A binder for this site has to satisfy two kinds of chemistry at once. The target, a TIGR02757 family protein from Prevotellaceae, offers charge of both signs: acidic D145 and D149 lie near basic K158, while R94 and R166 stand elsewhere on the site. Between them are greasy or aromatic patches around L95, Y51, Y148 and P157. Which side chains should a small helical binder set against each?

Everything here, structures and binding effects alike, is computed; nothing was measured in the laboratory.

Target sequence (possibly one domain of the protein): MDNAIRQLLIGYAGRFETPSFIINDPSWFMHQVDGRNNQEIMAFIASCLSYGSRKQFMPKIQSLLRASKGEPFEWVRSGAFENDVPDRPECFYRLYSCHAMNQFLRALRGLIMAFGSLGEFAACKSLSLDGRRGNAINVLNALADWFYDSGLQGIVPKPHTSLCKRPCMFMRWMARDSSPVDLGLWADYVDKASLFVPLDTHVARTARQLGLLHSMSATWKTVESLTREMAEVFPGDPARGDYALYGADLPENY

Starting binder, the first incumbent: MTQEEVRAVFARFPEVFAGFDESDLDLIEEVVLYKASYGKPLTDEEIIEGARQARKNYGLDSDSDD

Co-folded model of the target and the binder:
């Protein structure tokens, strides 16, 4: 990578990885609740709804935070969500029906009942057999498998079969300690060096403009290649590159 | 099954996919690839049927058709 591009990316990361960045970002919601269990559940729900425009999905996530009365862990674990997201055919958010969202929350409740918390699930599924922190890919695959085995047909994508942007973004929030904005609740289980850059149209546009991405189509191999490039800029912390690449493509009115 | 194969289906049946923005199309593609990863590749007909159901649930066609 050209040294000028490397220095530009370092500058972008320092500029955009800040508390002011997340005010209009779905990562804001995990900061609105207290306690590890609440933060994990709120972050996961927020990440899953984060498709389309922020003006559209931010109010939907807010409505779920409000429905939970700031206690999303108990809201899911107790089944209280049944009153707020009933099993109905109506649209909840774009391609997500109330039925799909209800089934997602029931599957999430099942995960909590089986493992105690989303964090305990991640710890179990990281598969660190030698006592070292595990790879993010193991947790990503385990999440996708859990919801698939629960009968869902989407919402939680699987790596290698899609760009997997939303789960990769969630893992960035959960695995990166020493960040002013990422919580790093899973830093003991998941090695942040194993994270993937969440690849969306903003990230791809910046990457192409900088000559880091040459293909007009993006696959999981693209995610892996871009993540390797970011690991050269941010050794041991490739997902920090998401702040650089994504932040550089945001409108000036942020 | 590949992203290119799914996008080719979208291109072959533009009326089925009309009204979806790029975020919707990305999500539909994601669901197709997800289903294929746990089984066998989806046929054009399965992809189209899924998209037609998504249009109905989302309300893109709800009252416009006679």
């Amino acid at each position: 990578m050209d040294n000028a591009i490397r220095q530009l990316l370092i500058g972008y990361a320092g500029r955009f990885e800040t508390p002011s960045f997340i005010i209009n970002d779905p990562s804001w919601f995990m900061h609105q609740v207290d306690g590890r269990n609440n933060q994990e559940i709120m972050a996961f729900i927020a990440s899953c709804l984060s498709y389309g425009s922020r003006k559209q999905f931010m109010p939907k996530i807010q409505s779920l935070l409000r429905a939970s009365k700031g206690e999303p862990f108990e809201w899911v674990r107790s089944g209280a969500f049944e009153n707020d997201v009933p099993d109905r055919p109506e649209c909840f958010y774009r391609l997500y029906s109330c039925h799909a969202m209800n089934q997602f929350l029931r599957a999430l409740r099942g995960l909590i009942m089986a493992f105690g918390s989303l964090g305990e699930f991640a710890a179990c599924k990281s598969l660190s057999l030698d006592g070292r922190r595990g790879n993010a890919i193991n947790v990503l695959n385990a999440l996708a498998d859990w919801f698939y085995d629960s009968g869902l047909q989407g919402i939680v994508p699987k790596p290698h079969t899609s760009l997997c942007k939303r789960p990769c973004m969630f893992m960035r929030w959960m695995a990166r300690d020493s960040s002013p904005v990422d919580l790093g609740l899973w830093a003991d289980y998941v090695d942040k060096a194993s994270l993937f850059v969440p690849l969306d149209t903003h990230v791809a546009r910046t990457a192409r403009q900088l000559g880091l991405l040459h293909s007009m189509s993006a696959t999981w191999k693209t995610v892996e290649s871009l993540t390797r490039e970011m690991a050269e800029v941010f050794p041991g912390d490739p997902a920090r590159g998401d702040y650089a690449l994504y932040g550089a493509d945001l409108p000036e009115n942020y | 099954m590949t992203q290119e194969e799914v996008r080719a289906v979208f291109a072959r049946f533009p009326e089925v996919f009309a009204g979806f923005d790029e975020s919707d199309l990305d999500l539909i593609e994601e669901v197709v690839l997800y289903k294929a990863s746990y089984g066998k590749p989806l046929t054009d007909e399965e992809i189209i049927e899924g998209a037609r159901q998504a249009r109905k649930n989302y309300g893109l066609d709800s009252d416009s058709d006679d």

## Q3L with Y38I

Is the mutant carrying both Q3L and Y38I predicted to be the better binder? No, it is predicted to be far worse, and the incumbent stays. In helix 1, Q3 hydrogen-bonds to the backbone of the target's A218. In helix 2, Y38 hydrogen-bonds to D145 and lies against Y148 and K158. The mutant has no reliable modelled pose, so its new contacts can't be read. Both replacements remove hydrogen-bonding groups, a likely problem, but their effects can't be separated.

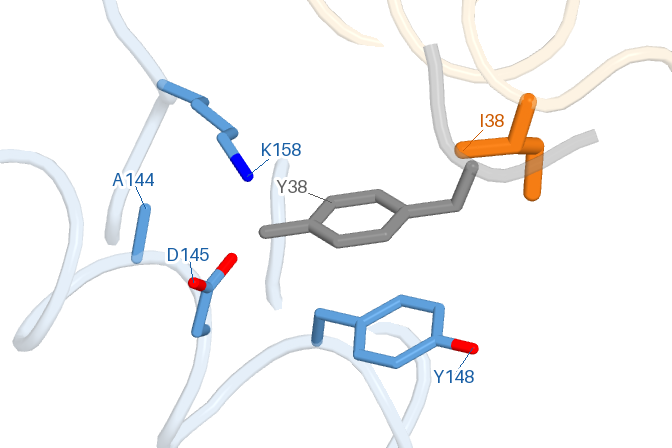
Y38I, with the old side chain in gray, the new one in orange and the target's A144, D145, Y148 and K158 in blue. Throughout, dashed lines are the polar contacts of just the one model drawn; the text follows the consensus of the predictions, so the two can differ.

## Y38R

How would binding shift if the binder took on Y38R? It would probably strengthen, so this mutant becomes the incumbent. R38 forms salt bridges with the target's D145 and D149 and still rests on Y148, though it gives up Y38's contact with K158. The likely reason is charge: a positive side chain suits an acidic pair. Nearby, the binder's Y34 also shifts, gaining a hydrogen bond to D145.

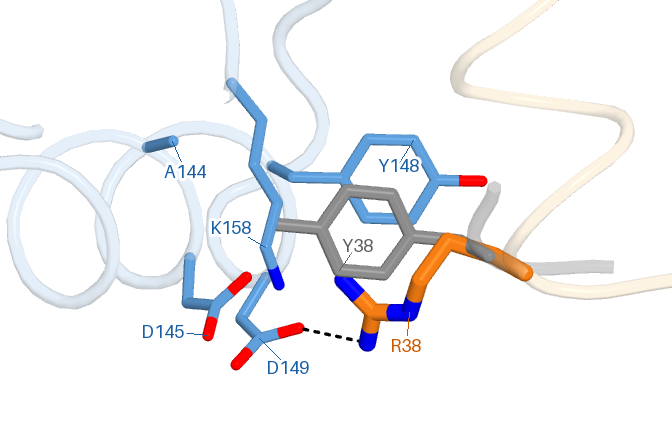
Y38R beside the target's A144, D145, Y148, D149 and K158.

## R38K

Lysine is positive too. Had the binder carried R38K, would it hold the target more firmly? No, far less firmly by prediction, and R38 stays. K38 keeps the salt bridge with the target's D145 but loses the one with D149 and the contact with Y148, and its charge sits close to that of K158. Positive charge alone seems not to be enough; arginine's larger charged group probably serves this spot better.

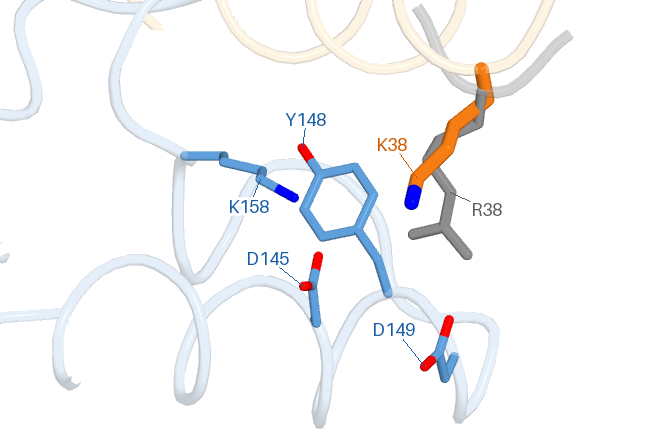
R38K beside the target's D145, Y148, D149 and K158.

## V31Q

Is the V31Q mutant better than the incumbent, worse, or the same? Worse, the model predicts, so V31 stays. This helix 2 residue sits against the target's Q153 and G154, and Q31 meets them only loosely. Glutamine is longer and more polar, and it finds no hydrogen bond here to repay the lost packing, which may explain the drop. Contacts from the binder's Q3, E30 and Y58 thin out as well.

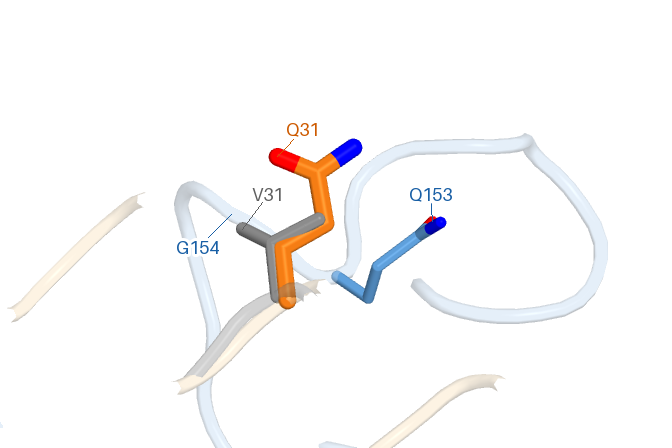
V31Q beside the target's Q153 and G154.

## E30R

Suppose you are deciding whether to order the E30R mutant: does it bind better or worse than the incumbent? Much worse, by prediction, so E30 is kept. E30, in helix 2, forms a salt bridge with the target's R166, hydrogen-bonds to S162 and touches P157. No dependable pose emerges for the mutant, but arginine would bring positive charge towards R166, and repulsion is a reasonable inference.

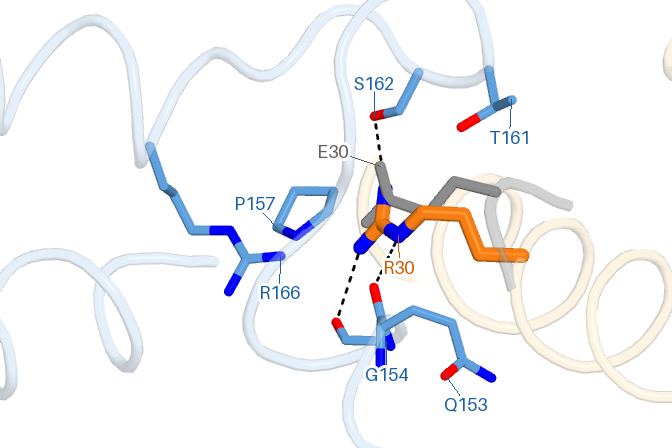
E30R beside the target's Q153, G154, P157, T161, S162 and R166.

## L27V with Y34N

Is the mutant with both L27V and Y34N predicted to be the better binder? Yes, predicted better, and both replacements are carried forward. Yet the contacts don't explain why. V27 keeps its hold on the target's Y51 and L95 but loses Y96. Y34 had hydrogen bonds to D145 and the backbone of A144, whereas N34 has only loose contacts, among them Y148 and Q153. Even R38 loses its salt bridge with D149. Neither replacement can be given the credit alone.

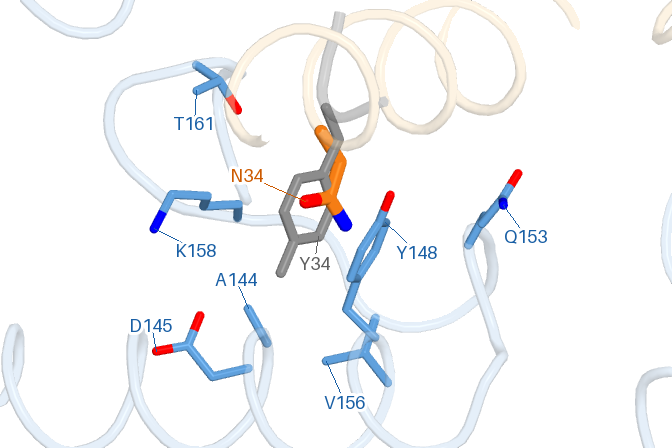
Y34N beside the target's A144, D145, Y148, Q153, V156, K158 and T161.

## N57I

How would binding shift with N57I, in helix 3? It would probably strengthen, and I57 joins the incumbent. N57 made only glancing contact with the target's P89 and C91; I57 nestles against C91 and S97. A greasy side chain probably suits this spot better than a polar one that forms no hydrogen bond.

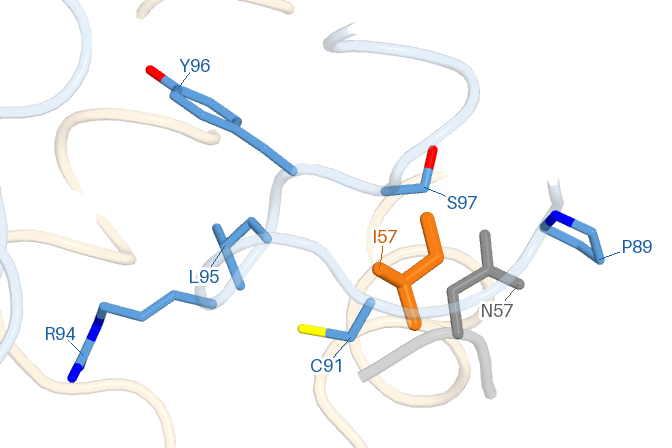
N57I beside the target's P89, C91, R94, L95, Y96 and S97.

## E4R with E30L

Had the binder carried E4R and E30L together, would it hold on more firmly? No, far less firmly by prediction, and neither is kept. E4, in helix 1, only brushes the target's T219, while E30 touches P157 and pairs with R166. The mutant's pose is too uncertain to read. Leucine can't form a salt bridge with R166, which may matter, but the pair doesn't show which replacement does the damage.

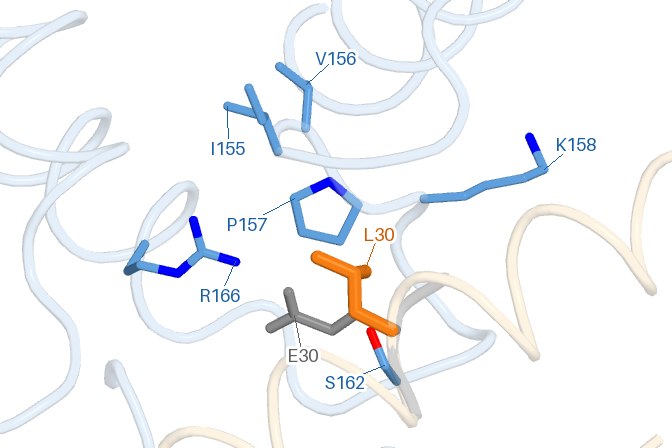
E30L, laid onto the earlier design's pose, beside the target's I155, V156, P157, K158, S162 and R166.

## V31T

Is the V31T mutant better, worse, or the same as the incumbent? About the same, by prediction, so V31 remains. T31 rests on the target's G154, where V31 had loose contact with both Q153 and G154. Threonine is close to valine in size, which probably explains the small effect. New contacts from the binder's V27 and N34 bring no predicted gain.

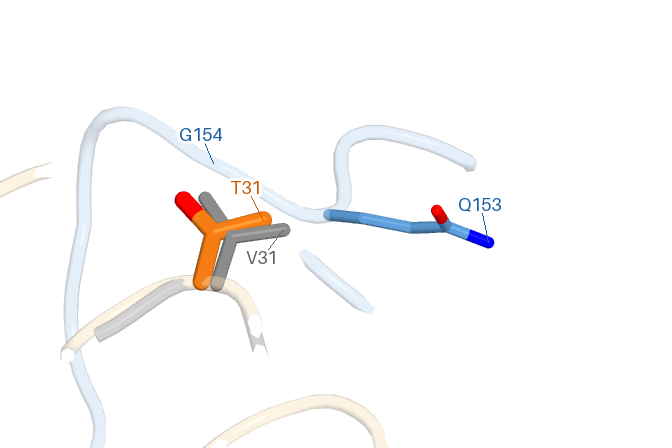
V31T beside the target's Q153 and G154.

## R38E

Would you order the R38E mutant over the incumbent? The prediction says binding drops sharply, so R38 stays. E38 still rests on the target's Y148 and hydrogen-bonds to it, but the salt bridge with D145 is gone. Negative charge now faces an acidic patch, so repulsion is the likely cause. A few extra contacts elsewhere don't make up for it.

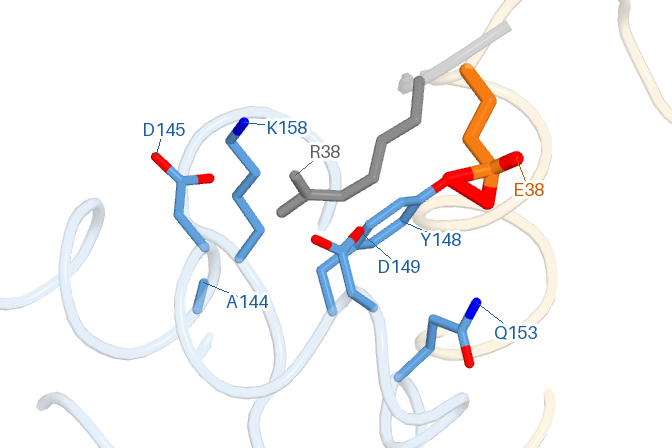
R38E beside the target's A144, D145, Y148, D149, Q153 and K158.

## E22D

Is the E22D mutant, changed at the start of helix 2, predicted to be the better binder? No, predicted comparable, and E22 stays. E22 only grazes the target's T201, and the shorter D22 has no lasting contact. With so little to lose, little change is unsurprising.

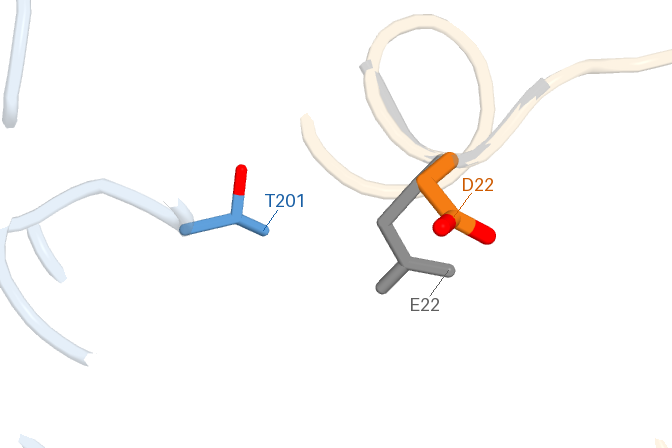
E22D beside the target's T201.

## D24W

How would binding shift with D24W, also in helix 2? It would likely weaken, and by a lot, so D24 is retained. D24 forms a salt bridge with the target's R94 and touches L95. The mutant's pose can't be trusted, but tryptophan has no negative charge to offer R94, a plausible reason for the loss.

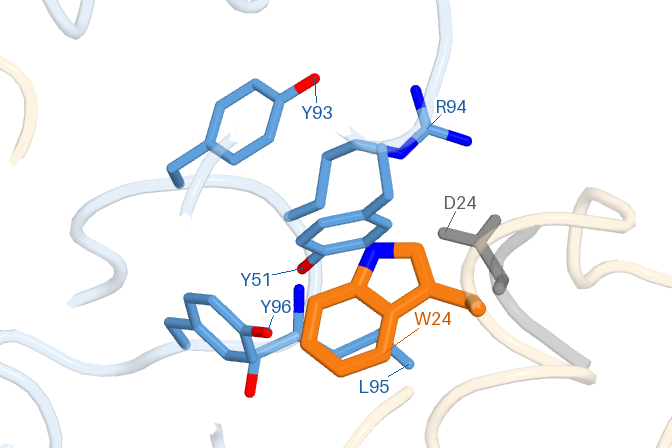
D24W, laid onto the earlier design's pose, beside the target's Y51, Y93, R94, L95 and Y96.

## E30D with I57V

Had the binder carried both E30D and I57V, would it hold on more firmly? No, about as firmly as before, by prediction, so E30 and I57 remain. D30 keeps the salt bridge with the target's R166 and adds a hydrogen bond to S162; V57 keeps C91 and S97 and adds L95. Each replacement preserves the character of its side chain, which fits the flat result, though opposing effects could be hidden in the pair.

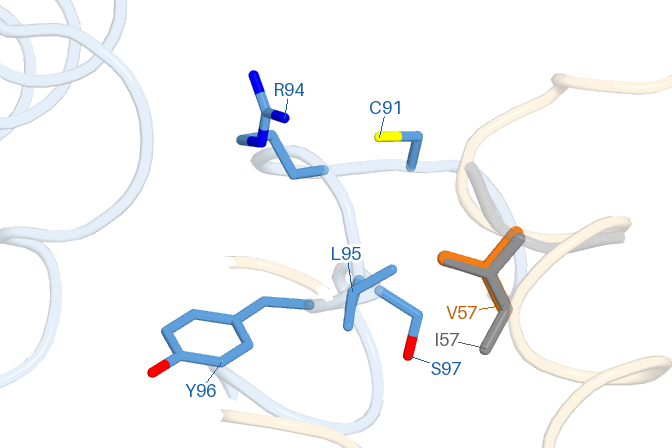
I57V beside the target's C91, R94, L95, Y96 and S97.

## F20A with D24M

Is the mutant with F20A and D24M better, worse, or the same? Far worse, the model predicts, and the incumbent stands. F20, in a loop, lies against the target's L95; D24 touches L95 too and pairs with R94. The new pose is unreliable. Lost aromatic bulk and lost charge could each contribute, and nothing here separates them.

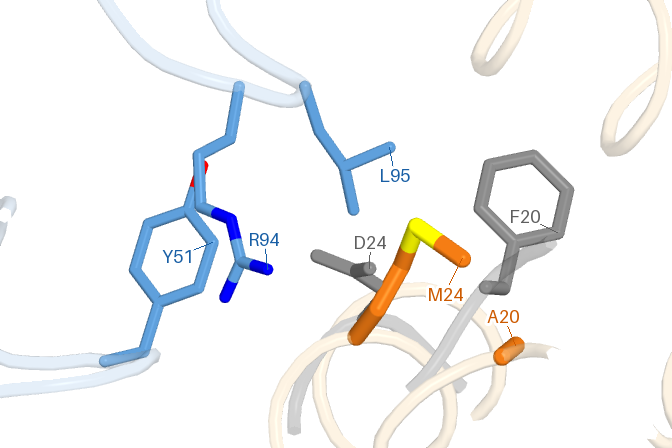
F20A and D24M beside the target's Y51, R94 and L95.

## E30I

If you could order the E30I mutant, would it beat the incumbent? No; predicted binding falls steeply, and E30 stays. I30 rests on the target's G154 and P157 but can't pair with R166. Losing that charge pairing is the likeliest reason. The hydrogen bonds from the binder's Q3 to A218 and Y58 to R94 disappear too, while new ones from N34 don't rescue the mutant.

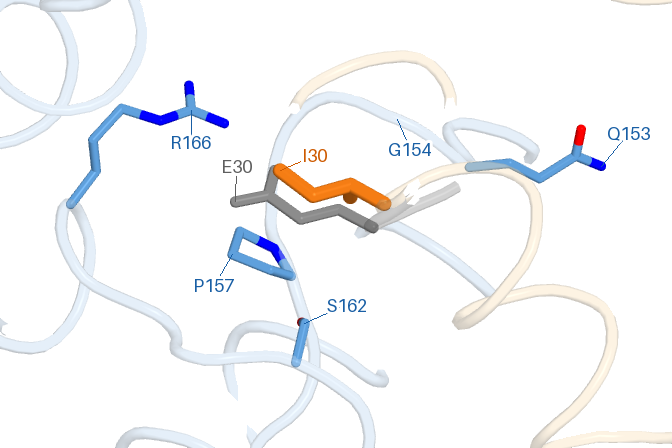
E30I beside the target's Q153, G154, P157, S162 and R166.

## The final design

The best design carries L27V, Y34N, Y38R and N57I, and is predicted to bind far better than the starting binder.

Final binder: MTQEEVRAVFARFPEVFAGFDESDLDVIEEVVLNKASRGKPLTDEEIIEGARQARKIYGLDSDSDD

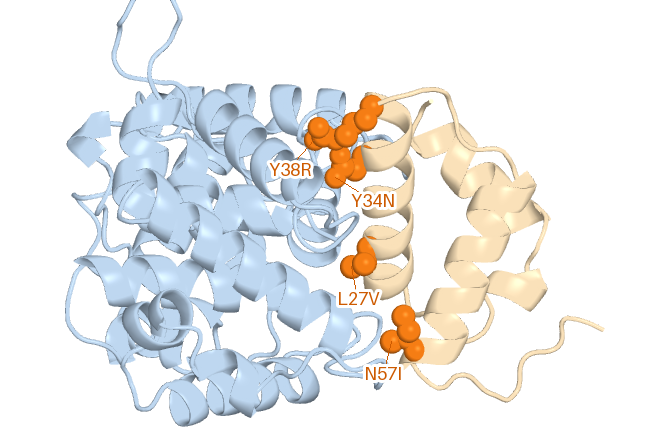
The whole complex, with the target in pale blue, the binder in pale orange, and the side chains that differ from the start as orange spheres.

## What this target wants from a binder

The predictions favor matching charge first. Position 38 wants arginine facing the target's D145: tyrosine is weaker, and lysine and glutamate are far worse. Position 30 wants an acid for R166. Arginine and isoleucine each fail there alone, leucine fails alongside E4R, and aspartate looks tolerable, though it was tried only with I57V. Position 24 also appears to want its acid, opposite R94; tryptophan fails alone, and methionine fails alongside F20A.

Greasy contacts come next. Position 57 favors isoleucine over asparagine near C91 and S97, and valine may serve as well. Position 31 accepts valine or threonine but not the longer glutamine. V27 and N34 help as a pair, for reasons the contacts leave open, and position 22 hardly matters between glutamate and aspartate.

What to avoid, then, is swapping a paired charge for grease or for the opposite charge, and counting contacts as if more always meant better.